The target is a HIT family protein from Pseudomonadota.

Target sequence: MIIIDAQEPDYPGFCRVIWRDHVREMSDLTADEQQRLMALVFTVERALRSHFTPDKINLASFGNQVPHLHWHVIPRFTQDRHFPNPVWATASRDEGYRPRVTSEELRDLINSFME

Starting binder sequence: QIPDEDLTANQIMDRILLLAPELARRGKRAAVREWFDRLAEAGGGSPDEDQAAFVTKSEQIEVLRALRAFVASQ

This is the structural model for those sequences.
């Protein structure tokens, strides 16, 4: 599995978890594969919660434009740009709360939770 | 045309991911896995191929360029 920092300007800590085989849907995976994928998604969630203490985590698996199985893991704050709306909706405010983090810091944080 | 370096990591990854269903439709599913394994290795991935690898934008760009060349050669 692959993890990236999405580098969305309004959403520091926004990560994607990507399956290595070409699979479209969660139910195309075996039970063991589903468990391994979701365990990693939850590891990323725990890492982000520990570091950012967000008001919510959003978990989403879409694939409408990119039909290859992946998950979004997004730390959300009550003063972020779109709260309480989805991050793809019309913005709720001109400037949202966005704590600073680098991709290298995210890598080190997430790697420390995968041990 | 936006240079790869000016795209976000999310946009670079979307370009890589869009080639996966195309290769699979052409009967090249094994190639998809091999390219994602290469992507994980570029990120300094775990020796266990089932473990996760965090992959930076620069590593993604390197793989995307090689992947485009591969697809063009098919």

All structures and changes in binding described here are computed predictions, not measurements.

## Step 1: F54N

Is the F54N binder predicted to hold the target more tightly or more loosely than the starting design? More tightly, so it becomes the working design.

In the binder's loop, F54 lies against target I3, I4, D5, L106, R107 and I110. The smaller, polar N54 touches only target S103 and R107. Elsewhere, binder L17 gains target I18 and binder D50 gains target M1, while binder A9 and N10 lose backbone hydrogen bonds. Shedding the ring may let the loop settle better, though the contacts give no clear explanation.

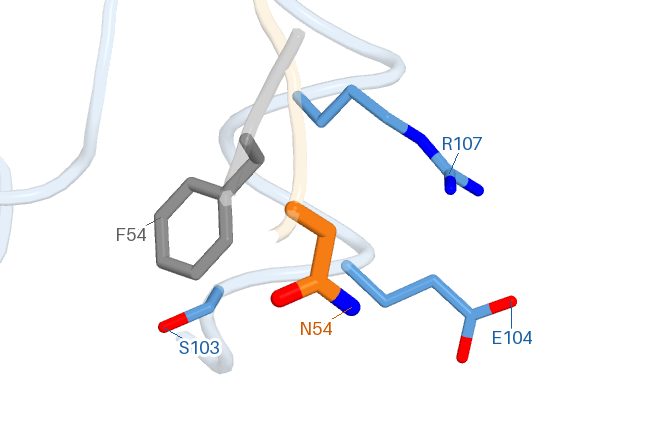
F54N beside target S103, E104 and R107, with the old binder overlaid on the new pose, the old side chain gray, the new one orange and target residues blue. Each close-up shows one of several predicted models, with close polar atoms joined by dashes; only those that persist from model to model count as bonds in the text.

## Step 2: P21A + R33F + A40L + N54F

Is P21A + R33F + A40L + N54F a good idea or a bad one? Neither: predicted binding holds steady, and the working design stays.

The pose shifts. Binder F54 recovers its broad hydrophobic contact, and L40, like the alanine before it, meets target I2. However, binder A21 loses target P67, and F33 gives up the salt bridge to target D21. Gains and losses may cancel.

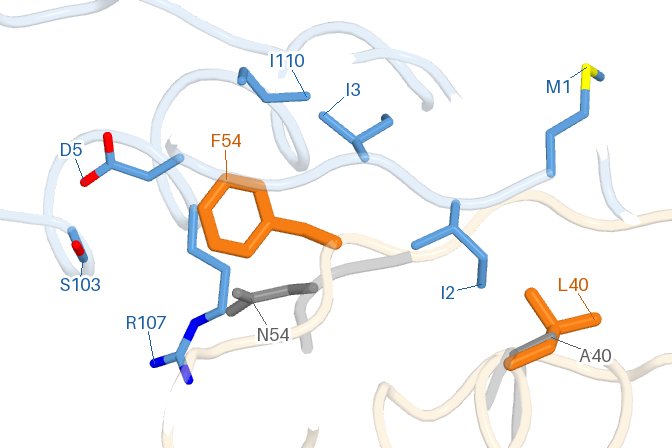
N54F and A40L near target I2, I3, R107 and I110, with the old binder overlaid on the new pose.

## Step 3: P21Y

Is P21Y likely to make the binder stickier? No, it is predicted to be far less sticky and is dropped.

In the binder's first helix, P21 rests against target H22 and P67. Tyrosine keeps both and adds a hydrogen bond to target R24, but neighbouring binder A20 loses target H22 and H68. The bulky ring may keep the helix from seating closely.

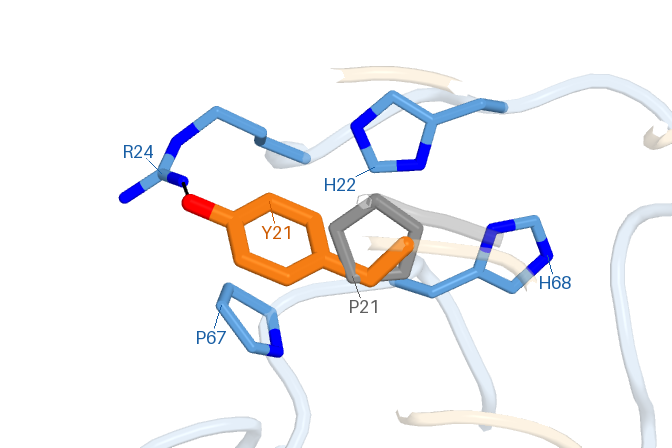
P21Y with target H22, R24, P67 and H68.

## Step 4: L17D

Is complex formation favoured or disfavoured by L17D? Disfavoured in the prediction, so leucine stays.

Binder L17, in the first helix, covers target I18 and V66. Aspartate trades these for a salt bridge with target R16. The charge pair probably cannot repay the lost hydrophobic contact and the cost of stripping water from a carboxylate.

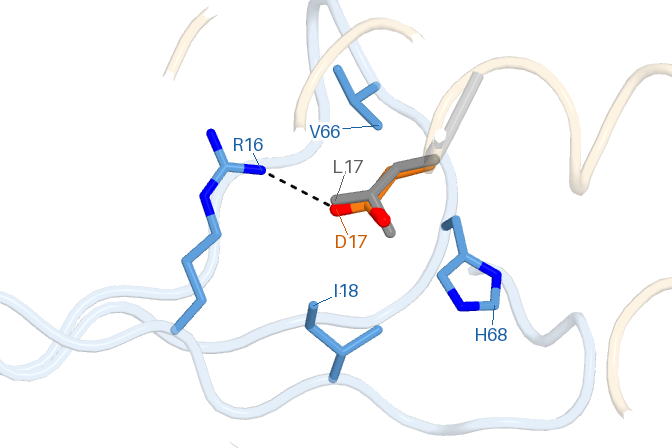
L17D with target R16, I18, V66 and H68.

## Step 5: Q60E

Does Q60E do anything to binding at all? Yes, it is predicted to weaken it and is not kept.

Position 60, in the binder's third helix, only grazes target Q7 as either residue. The edit adds a negative charge, but the contacts do not explain the loss.

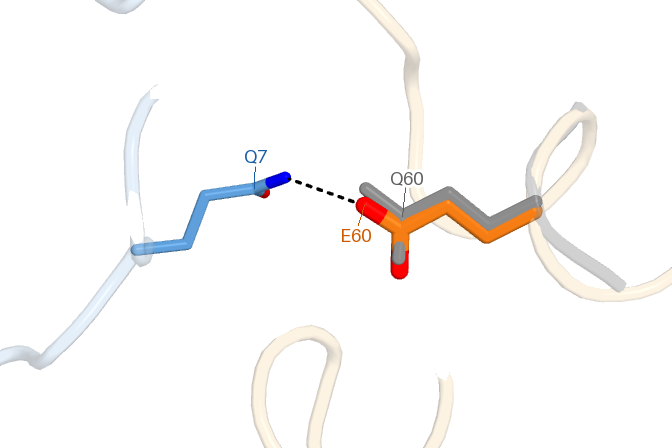
Q60E with target Q7.

## Step 6: A9Q + N10K + R29L + L39S

Should A9Q + N10K + R29L + L39S tighten or loosen binding? The prediction is much looser, and the set is discarded.

No reliable pose emerges, so only the old contacts are known. Binder A9 touches target Q7, binder N10 hydrogen-bonds to target E8 and R16, binder R29 bonds to the backbone of target H22, and binder L39 brushes target I2. Lysine might be repelled by target R16, and leucine lacks arginine's hydrogen-bonding group, but no single edit can be blamed.

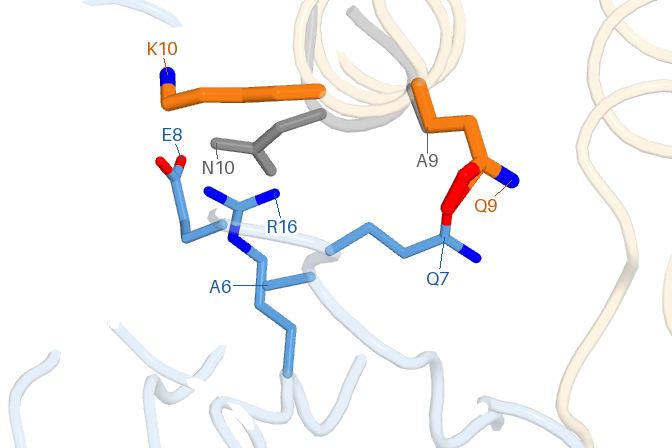
N10K and A9Q with target A6, Q7, E8 and R16.

## Step 7: D14L + L17V + F36P + L39M

Good move or bad move, D14L + L17V + F36P + L39M? Bad in the model: binding drops sharply, and the working design stands.

Again the pose is too uncertain to read. Leucine cannot reproduce binder D14's salt bridge to target R16, and valine has less reach than binder L17. Proline replaces binder F36, which lies on target I18, R20 and H68, and may distort the second helix. Binder L39 has little contact to lose. The effects cannot be separated.

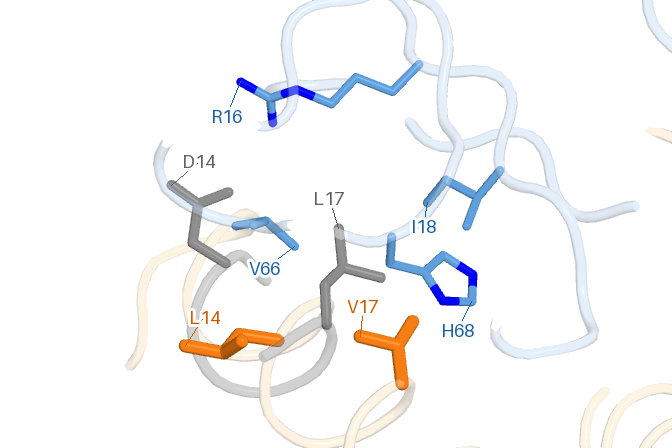
L17V and D14L with target R16, I18, V66 and H68.

## Step 8: L18V + R33S + D37N + E49I

Will L18V + R33S + D37N + E49I make the binder stickier? No, predicted binding is about the same, and the edits are left behind.

Binder R33 and D37, in the second helix, lose their salt bridges to target D21 and R20, respectively. Both replacements hydrogen-bond to target R20, S33 through its backbone. Binder I49 preserves a backbone bond to that arginine, while binder V18 loosens contact with target V66. Hydrogen bonds may be adequate substitutes for these charge pairs.

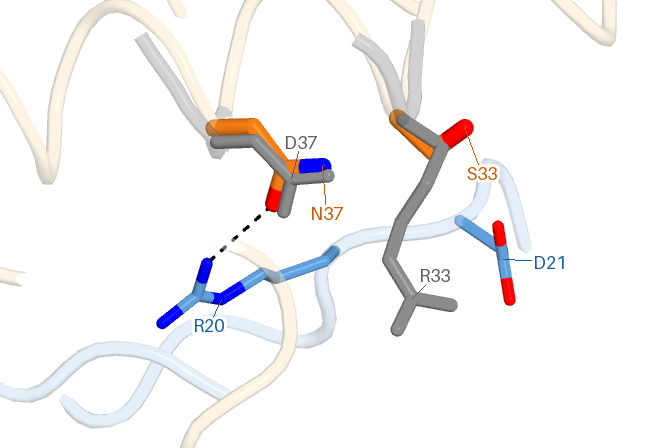
R33S and D37N with target R20 and D21.

## Step 9: P21H + A40Q + Q51K + A52T

Does P21H + A40Q + Q51K + A52T favour or disfavour the complex? It is computed to disfavour it strongly and is rejected.

The pose shifts. Binder K51 loses the backbone pairing with target I3. Binder T52 moves to target M1 and I2, abandoning alanine's contacts with target I3, R107, I110 and N111. Binder Q40 leaves target I2, and although binder H21 hydrogen-bonds to target H22, binder A20 loses both target histidines. A displaced loop and a crowded helix could each contribute.

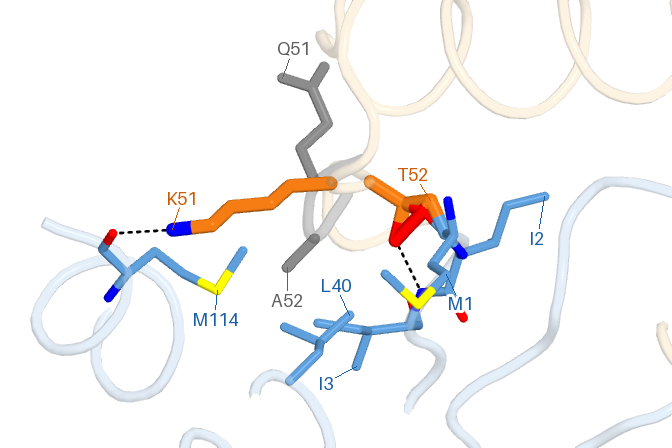
A52T and Q51K near target M1, I2, I3 and M114, with the old binder overlaid on the new pose.

## Step 10: D50L

Does D50L affect binding? Yes, predicted binding weakens, so aspartate stays.

In the loop, binder D50 forms a salt bridge with target R36, hydrogen-bonds to the backbone of target M1 and touches target L40. Leucine offers only nonpolar contact with target M1 and M114. Binder E49 and Q51 also lose backbone bonds, suggesting that the carboxylate helps position the loop.

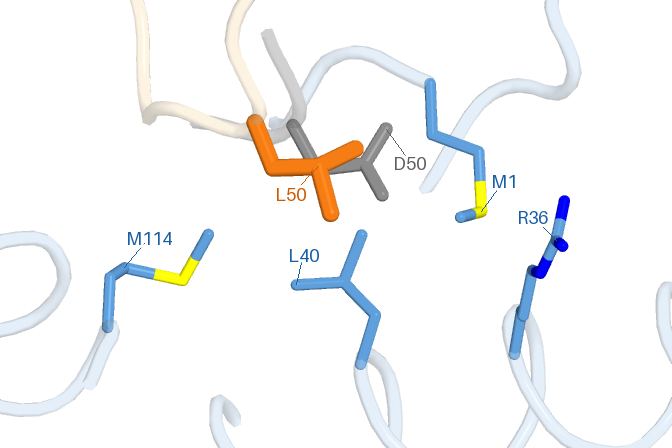
D50L with target M1, R36, L40 and M114.

## Step 11: A53V

Does the A53V variant bind more tightly or more loosely? More tightly, by prediction, and it becomes the working design.

Both residues at this binder loop position touch target I2 and pair with the backbone of target I3. Binder S46 gains a backbone bond to target R20, while binder F36 and N54 lose contact with target I18 and R107, respectively. Valine prefers an extended backbone, so it may steady the pairing with the target's strand.

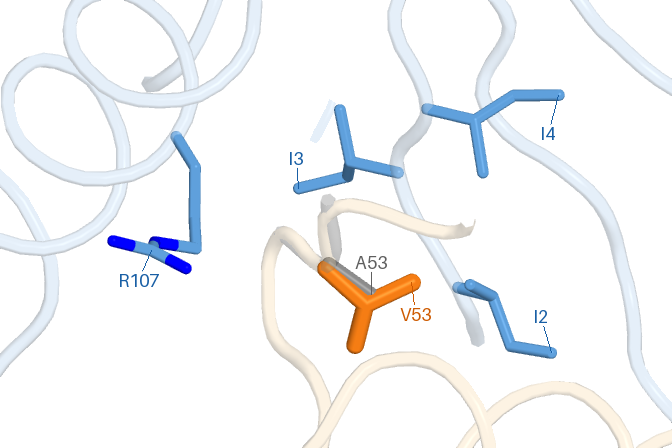
A53V with target I2, I3, I4 and R107.

## Step 12: D50L

With V53 in place, is D50L a good idea or a bad one? Bad, as predicted affinity falls, and it is not adopted.

Binder L50 touches only target M1, giving up the hydrogen bond there and the salt bridge with target R36. This time binder Q51 keeps its backbone pairing, so the carboxylate's own interactions are the likelier common cause.

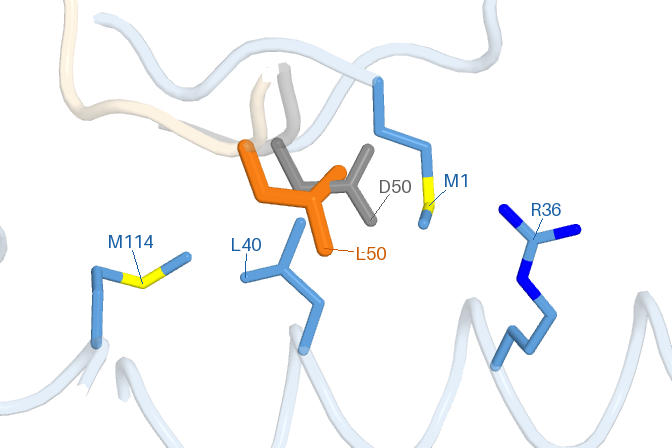
D50L alongside target M1, R36, L40 and M114.

## Step 13: P21Y

Is P21Y likely to add stickiness now that V53 is present? No, the binder is expected to be less sticky, and proline stays.

Tyrosine again bonds to target R24, and binder A20 again loses target H22 and H68. Binder F36 gains target I2 and I18, which may be why the penalty is smaller than in step 3.

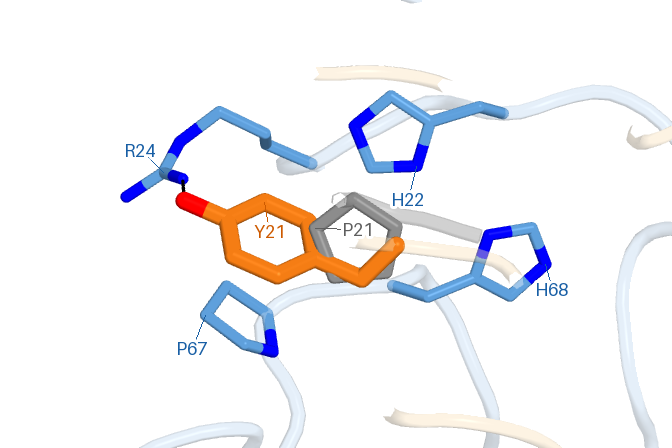
P21Y alongside target H22, R24, P67 and H68.

## Step 14: F36I + D48G + Q51E + N54P

Is complex formation favoured or disfavoured by F36I + D48G + Q51E + N54P? Favoured in the model, and all four edits enter the working design.

Binder I36 retains target R20 and H68 and adds target I2, which binder L39 now also meets. Binder P54 extends its contact from target S103 to E104 and R107. Binder E51 keeps the backbone pairing with target I3, and position 48 still only skims target R20. Better hydrophobic fit and a more suitable loop shape are plausible, but no edit is isolated.

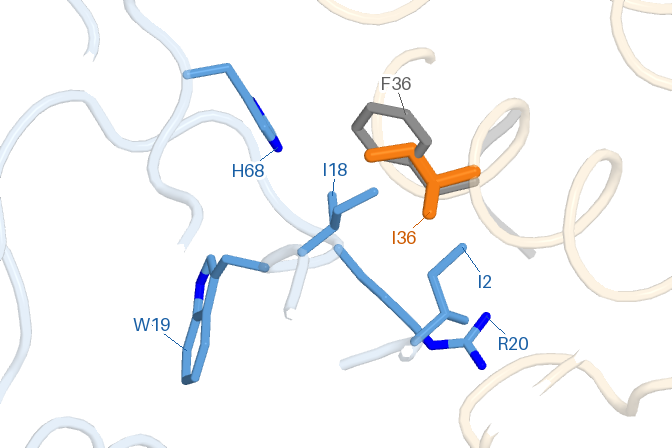
F36I with target I2, I18, W19, R20 and H68.

## Step 15: E51I

Does E51I make any difference to binding? Yes, it is predicted to weaken it, so glutamate stays.

Binder I51 keeps the backbone pairing with target I3 and even adds one with target M1, so the contacts do not account for the decline. This loop position may simply suit a polar side chain better.

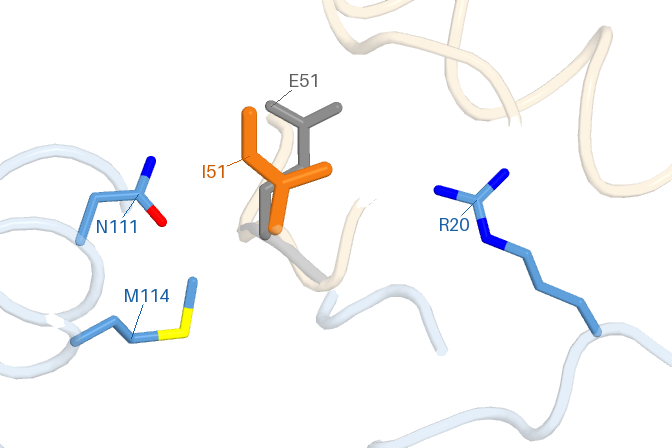
E51I with target R20, N111 and M114.

## Step 16: P54H

Does P54H tighten or loosen the binder's hold? Neither: it is predicted to bind about as well, and proline is retained.

Binder H54 keeps target S103 and E104 but loses R107. Binder E51 gains a salt bridge with target R20, while binder L39 loses target I2. These changes may offset each other.

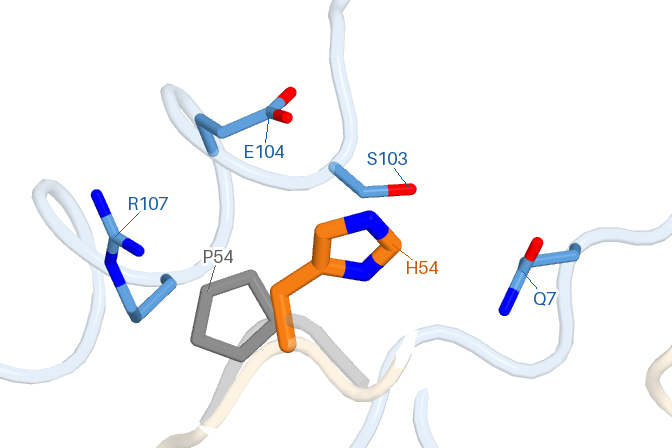
P54H with target Q7, S103, E104 and R107.

## What the target wants

The best design comes from step 14 and differs from the start by F36I + D48G + Q51E + A53V + F54P. It is predicted to bind far better, with a confidently modelled interface.

Final binder sequence: QIPDEDLTANQIMDRILLLAPELARRGKRAAVREWIDRLAEAGGGSPGEDEAVPVTKSEQIEVLRALRAFVASQ

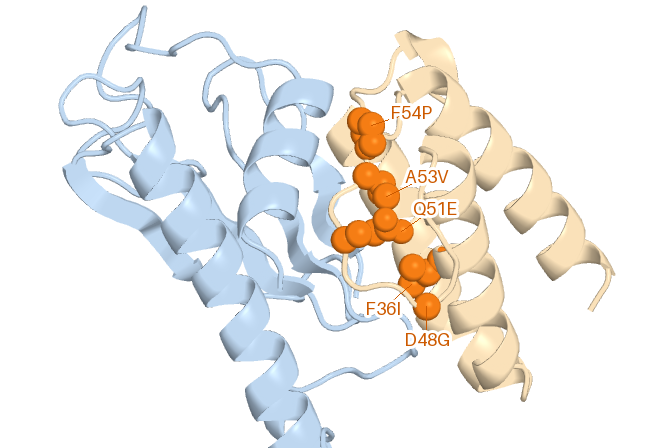
The final complex, with the target pale blue, the binder pale orange and side chains that differ from the start as orange spheres.

The predictions favour hydrophobic side chains over target I2, I18 and V66, supplied by binder M13, L17, I36 and L39. Beside target H22 and P67, they favour a compact residue such as binder P21. Binder N10 and D14 supply polar partners for target R16, and binder R29 bonds to target H22, though none is tested alone. The salt bridges of binder R33 and D37 appear replaceable.

In the binder's loop, the predictions favour aspartate at 50 by target M1, a polar residue such as glutamate at 51, and valine at 53, with 51 and 53 pairing to the backbone of target I3. Binder A52 nestles against target I110, while position 54 accepts asparagine, proline or histidine.

The binder edits that the predictions advise against are aspartate at 17, tyrosine at 21, leucine at 50, isoleucine at 51 and glutamate at 60.